# Reshaping a minibinder against a cyanobacterial AAA family ATPase

We begin with a 65-residue minibinder that lays three strands alongside strands of its target, an AAA family ATPase from Cyanophyceae, and rests a helix against nearby hydrophobic side chains. All the structures and outcomes here are computed predictions, and none has been measured.

The target sequence: MIRWLRLINFKAFENQLFEFRPLTLFSGLNSTGKSSVLQSLLLLRQSHQQELLEELGLALNGDLVRIGNAQDAFCESAQEDYIEFEIICENGIKGIWRFNYELDKKETDLLDLDFSSSTKPDNSIYQSSIFNKNFHYLQAERIGPRLVNEMSELLT

The starting binder: MIAILLNLPPNGLVLAETDDPEVIEALIELAAAGYKEPIKIISNDPEAAEIVREIVEEYERERRR

The predicted pose of the binder on its target:
């Protein structure tokens, strides 16, 4: 189970820790916080699916989410030129990914991985629910209660 | 519109975005089959938080009957 997510220099957040329970609901008129949580996880997953995350970088545009370019992803008030995501699972498995923000590449849609500061490719985090076959992203326009119930039957 | 993060045992994850109360209730029911922990609500809008809390409380009342 994913327990904690830290966002550093991403969107509106310089450094924000989110703690999850088995079911966590995000609501409100300002979607910045909820967008950032979902987008960070979707970015990690799509970058892993494209075989980029472990050695190369973060794909800002892909099949799950399209957030634009590096300037769109980077926190305007950031004090250092990197974006970082940290995930900690309840069993203590964790992943840390740091990506370089380069002032001469603001319009890129791939953020280069800082490999020495990031989780190694053989880490157990890549077998977690963010990256495995038991991950599901459901959007309101295409889901109904029946689809959710069918998923429950397949997962149990 | 609410965003949902649902951990499923043993090693599953559902991310969803919906404003449909029936979908929200189904996801709550799915979570309850796997876990007995309270539902966490993160919100910067008291009115939206109240709407979500009403759905959760109605589900929990019906589940106990």
């Amino acid at each position: 189970m994913i327990r904690w997510l830290r966002l550093i220099n991403f969107k509106a957040f310089e450094n924000q820790l989110f703690e999850f329970r088995p079911l966590t609901l995000f609501s409100g008129l300002n979607s910045t916080g909820k967008s950032s949580v979902l987008q960070s996880l979707l970015l990690l997953r799509q970058s892993h699916q494209q075989e980029l995350l472990e050695e190369l970088g973060l794909a800002l545009n892909g099949d799950l989410v399209r957030i634009g370019n590096a300037q769109d992803a980077f926190c305007e008030s950031a004090q250092e030129d990197y974006i970082e995501f940290e995930i900690i699972c309840e069993n203590g498995i964790k992943g840390i990914w740091r990506f370089n923000y380069e002032l001469d590449k603001k319009e890129t849609d791939l953020l280069d991985l800082d490999f020495s500061s990031s989780t190694k490719p053989d880490n157990s985090i890549y077998q977690s629910s963010i990256f495995n076959k038991n991950f599901h992203y459901l959007q309101a326009e295409r889901i109904g209660p029946r689809l959710v119930n069918e998923m429950s039957e397949l997962l149990t | 519109m609410i965003a949902i993060l649902l951990n499923l045992p043993p090693n599953g994850l559902v991310l969803a975005e919906t404003d449909d109360p029936e979908v929200i209730e189904a996801l709550i029911e799915l979570a309850a089959a796997g876990y007995k922990e309270p539902i966490k609500i993160i919100s910067n809008d008291p009115e939206a938080a109240e709407i979500v809390r009403e759905i959760v409380e109605e589900y929990e009342r019906e589940r106990r009957r």

The binder's first and third strands flank the target strand running from Leu23 to Ser27, while its second pairs with the target around His136 and Leu138. We compare each variant with the best design so far, which we call the template.

1. With isoleucine in place of Val14, the variant seems, in the prediction, to bind about as strongly as the template. Either side chain on the second strand lies against target His136, Leu138 and Met151, so the extra carbon finds no new partner. We keep valine.

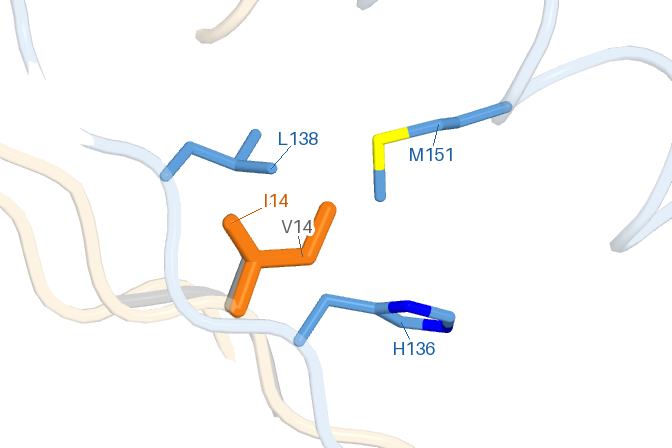
Isoleucine in place of Val14 beside target His136, Leu138 and Met151, with the old side chain gray, the new one orange and target residues blue. In every panel, a dashed line is a polar contact in that particular model; only those that persist from model to model count as bonds in the text.

2. For glutamine in place of Met1 and tryptophan in place of Thr18, the predicted verdict is reduced binding. The tryptophan, on the second strand, settles against target Ala140 and Ile143. However, the binder's first residue loses its contact with target Ala140 and its backbone hydrogen bond to target Lys34. We cannot separate the two effects, and keep neither mutation.

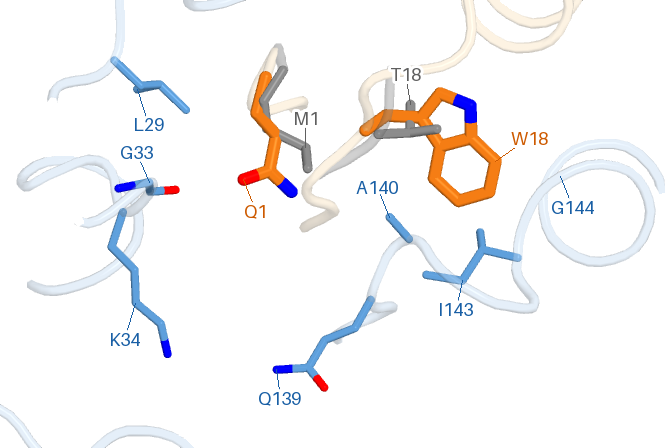
Tryptophan in place of Thr18 and glutamine in place of Met1, with target Gly33, Lys34, Ala140 and Ile143.

3. The binder bearing glutamine in place of Asn7 is predicted to outperform the template. On the first strand, asparagine already hydrogen-bonds to the backbone of target Ile2. Glutamine keeps that bond, rests against Ile2 and adds a bond to the backbone of target Arg21. One more methylene probably gives the amide the reach it needs. This becomes our template.

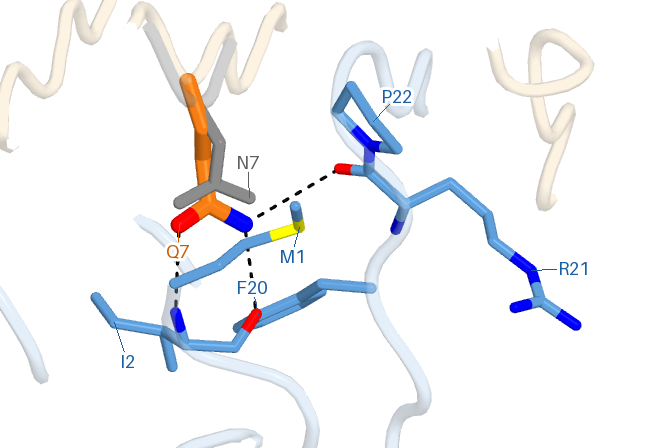
Glutamine in place of Asn7, among target Met1, Ile2, Arg21 and Pro22.

4. With arginine in place of Asn11 and leucine in place of Ile39, the modelled complex seems more loosely bound. Both sit in loops. Leucine preserves the contacts with target Leu23 and Leu25, but arginine gives up hydrogen bonds to target Gln127, Ser129 and Asn132. That makes position 11 the likelier cause, and the template stands.

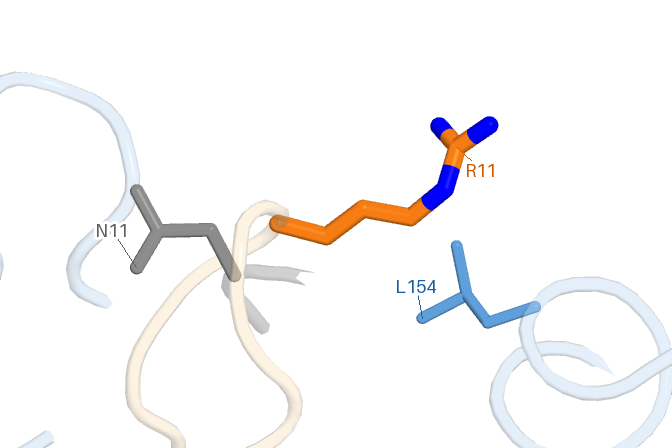
Arginine in place of Asn11 near target Leu154, with the old binder laid onto the new pose.

5. Isoleucine in place of Val14 returns, now alongside binder Gln7, and it seems to match the template in predicted strength. Again it meets target His136, Leu138 and Met151, suggesting that this patch accepts either branched side chain. Valine stays.

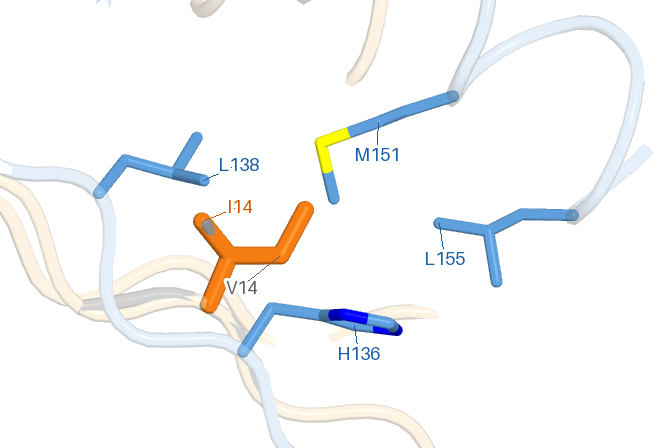
Isoleucine in place of Val14, with target His136, Leu138, Met151 and Leu155.

6. The computed verdict on glycine in place of Leu5 and serine in place of Glu37 is reduced binding. Glycine keeps the first strand paired with target Thr24, but has no side chain to cover target Phe20. In the loop, serine loses glutamate's salt bridge to target Arg3 and its contact with target Pro22. Either loss could matter, and we drop both mutations.

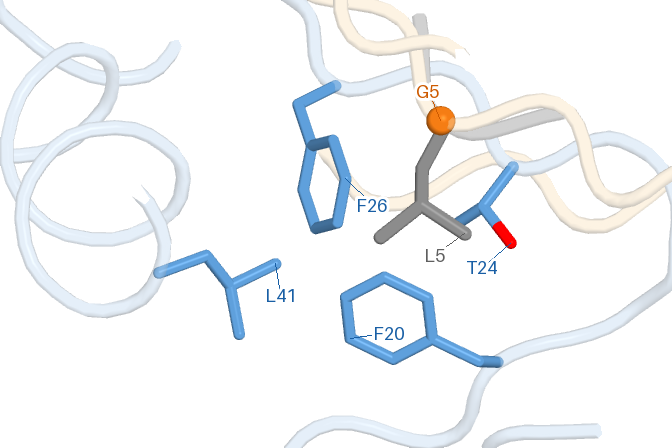
Glycine in place of Leu5, beside target Phe20, Thr24, Phe26 and Leu41.

7. The binder bearing tryptophan in place of Ile39 and valine in place of Lys40 is expected to underperform the template. At the entrance to the third strand, the bulky tryptophan touches target Leu23 but loses Leu25. Valine maintains the backbone pairing, yet has no charge to offer target Glu19. The template is unchanged.

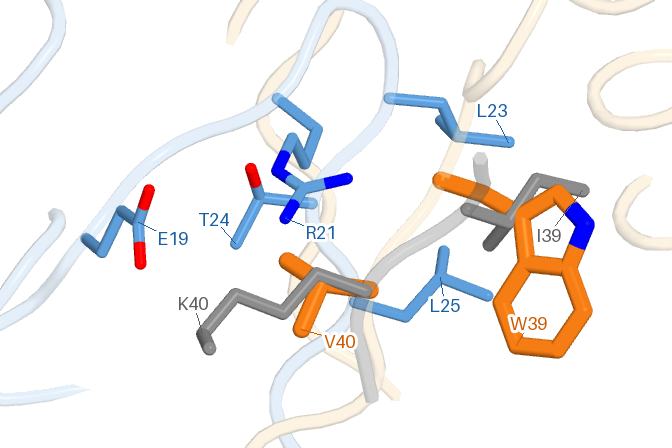
Valine in place of Lys40 and tryptophan in place of Ile39, with target Glu19, Arg21, Leu23 and Leu25.

8. With isoleucine in place of Leu15 and leucine in place of Val52, the predicted complex seems more tightly bound. Isoleucine stays against target Leu38, Leu41 and Phe135, and trades target Leu42 for Tyr137. On the second helix, position 52 leaves target Leu25 and only grazes Ser27. Beta-branched residues suit strands, which may favor isoleucine, but the gain belongs to the pair. We carry both forward.

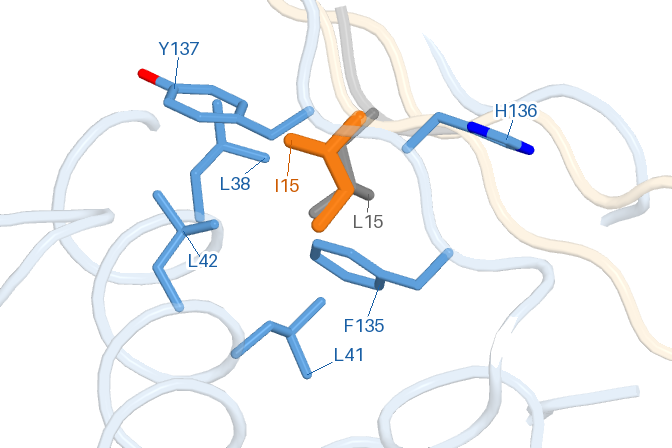
Isoleucine in place of Leu15, among target Leu38, Leu41, Leu42, Phe135 and Tyr137.

9. The variant with arginine in place of Lys40 seems, as modelled, to bind about as strongly as the template. The salt bridge to target Glu19 gives way to packing and a hydrogen bond to that residue's backbone, perhaps an even trade. Strand pairing persists, and we keep lysine.

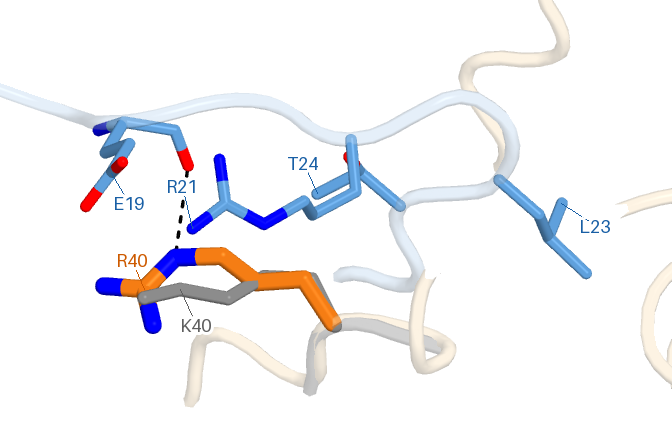
Arginine in place of Lys40, near target Glu19, Arg21, Leu23 and Thr24.

10. For proline in place of Leu5 and aspartate in place of Glu17, the predicted verdict is greatly reduced binding. In the template, Leu5 pairs with target Thr24, and Glu17 with target Leu138 and Ala140. The variant cannot be placed reliably, so its contacts are unknown. Proline lacks a backbone amide hydrogen and could plausibly disrupt the first strand. We keep neither mutation.

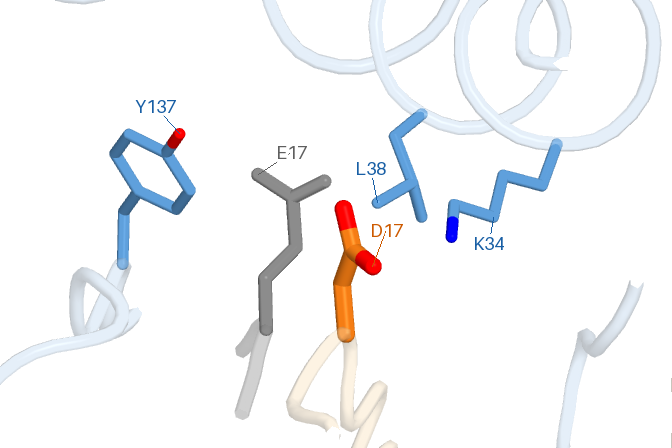
Aspartate in place of Glu17 near target Lys34, Leu38 and Tyr137, with the variant laid onto the earlier design's pose.

11. The binder bearing phenylalanine in place of Gln7 and valine in place of Lys40 is predicted to fall far short of the template. The ring gains contact with target Phe20, but cannot make glutamine's hydrogen bonds to target Ile2 and Arg21. Valine again forfeits the salt bridge to target Glu19. Extra packing apparently does not repay these polar losses, and the template stays.

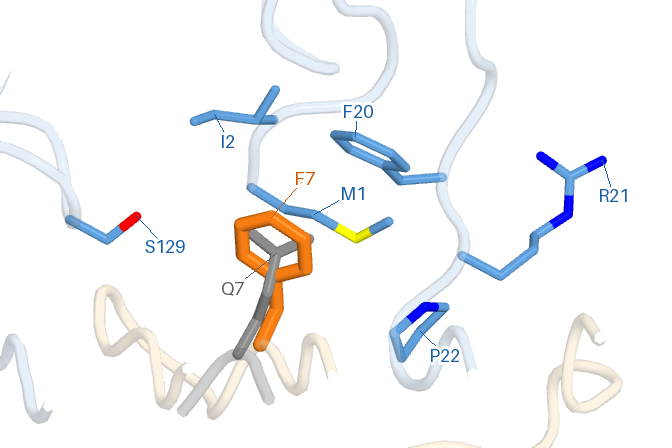
Phenylalanine in place of Gln7, with target Ile2, Phe20, Arg21 and Pro22.

12. With serine in place of Ile41 and tyrosine in place of Ser43, the computed complex seems far more loosely bound. On the third strand, tyrosine loses the small serine's hydrogen bonds to the side chain and backbone of target Ser27. Position 41 hardly meets the target either way, so any effect there may come through the binder's fold. Binder Glu17 also loses its backbone pairing. We discard both mutations.

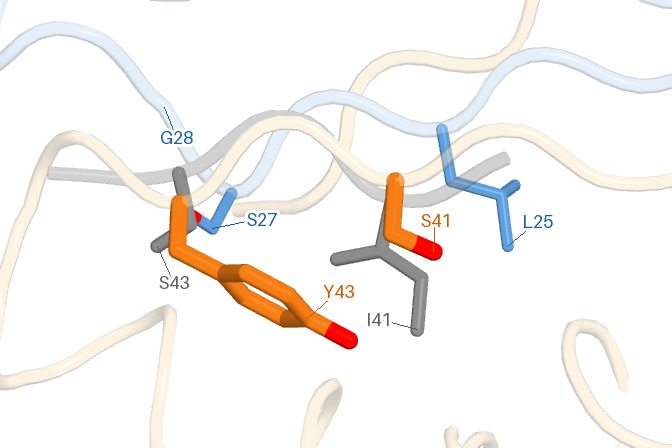
Tyrosine in place of Ser43 and serine in place of Ile41, beside target Leu25, Ser27 and Gly28.

13. The variant with serine in place of Gln7 and leucine in place of Ile41 is predicted to bind far less strongly than the template. Leucine gains contact with target Leu25, but serine appears too short to reach the backbone of target Ile2 and Arg21. Losing those bonds again accompanies a large drop, though again with a second mutation present. Neither is retained.

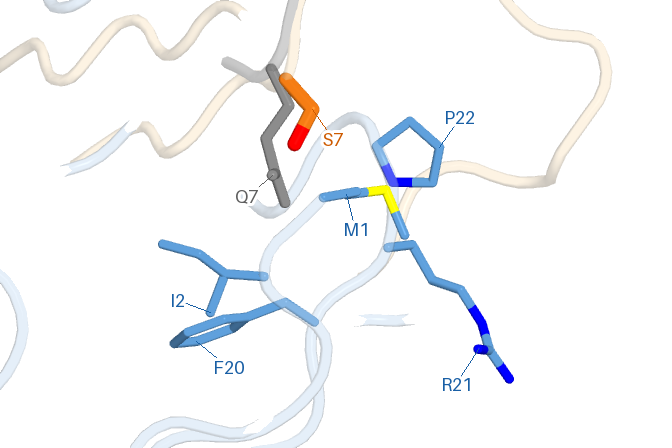
Serine in place of Gln7, with target Met1, Ile2, Arg21 and Pro22.

14. The modelled verdict on glycine in place of Ala3 and tyrosine in place of Leu30 is improved binding. Glycine keeps the first strand paired with target Phe26 while shedding packing against Phe26, Lys34 and Leu38. On the first helix, tyrosine retains target Leu155 and loses Ser152. These local contacts do not explain the gain. A shift in fit might, since binder Leu5, Ile15 and Val23 now reach target Leu38, Leu42 and Leu147, respectively. Both mutations enter the template.

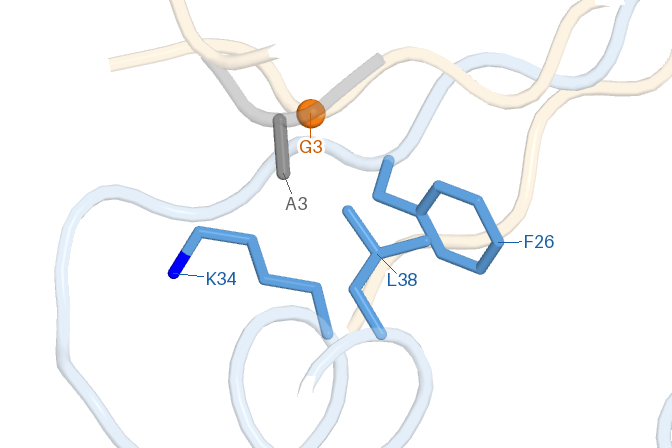
Glycine in place of Ala3, beside target Phe26, Lys34 and Leu38.

15. The binder bearing glutamate in place of Val23 and arginine in place of Ala31 is expected to underperform the template by a wide margin. Glutamate hydrogen-bonds to the backbone of target Ile143 but leaves Leu147 and Val148, and arginine loses alanine's contact with target Leu23. Charges probably suit these hydrophobic contacts of the first helix poorly. We keep the template.

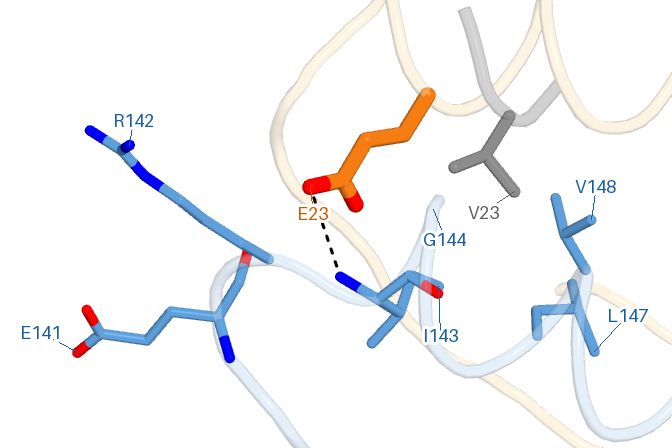
Glutamate in place of Val23, near target Ile143, Gly144, Leu147 and Val148.

16. With tyrosine in place of Ile15 and phenylalanine in place of Leu27, the predicted complex seems more loosely bound. On the first helix, phenylalanine meets target Met151 just as leucine does. Tyrosine holds the strand pairing but loses target Leu41, Leu42 and Phe135, suggesting a poor fit for its large, polar-tipped ring. We adopt neither.

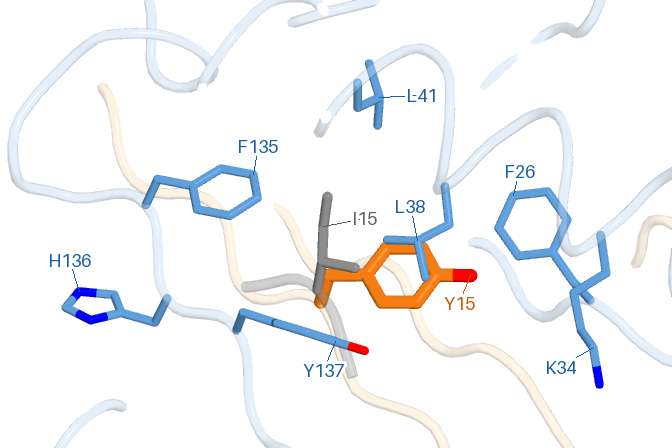
Tyrosine in place of Ile15, among target Leu38, Leu41, Phe135 and Tyr137.

Our best design is therefore variant 14, carrying Gly3, Gln7, Ile15, Tyr30 and Leu52. It is predicted to bind far better than the starting design, with a confidently modelled interface.

Its sequence: MIGILLQLPPNGLVIAETDDPEVIEALIEYAAAGYKEPIKIISNDPEAAEILREIVEEYERERRR

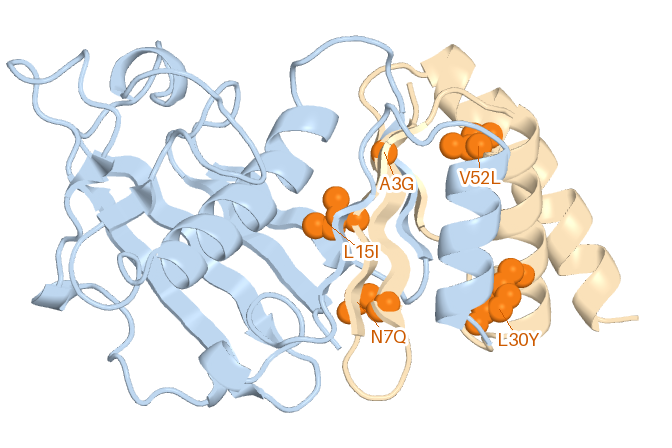
The whole final complex, with the target pale blue, the binder pale orange and side chains that differ from the start as orange spheres.

So what does this target want? The predictions favor a binder that extends its sheet, pairing through binder positions 3, 5 and 7, positions 13 and 15, and positions 40 and 42. They favor aliphatic side chains on the hydrophobic patches: leucine at 5 against target Phe20, valine or isoleucine at 14, isoleucine at 15 against target Leu41 and Phe135, and small nonpolar residues at 23 and 31. Gly3 with Tyr30, and Ile15 with Leu52, are supported only as pairs.

Among polar contacts, the clearest preference is glutamine at 7, reaching the backbone of target Ile2 and Arg21. The predictions also favor keeping asparagine at 11, serine at 43, and lysine or arginine at 40 beside target Glu19. The warnings all come from paired mutations, but they argue against glycine or proline at 5, losing the amide at 7 or 11, large rings at 15, 39 or 43, and charges where the first helix meets hydrophobic surface.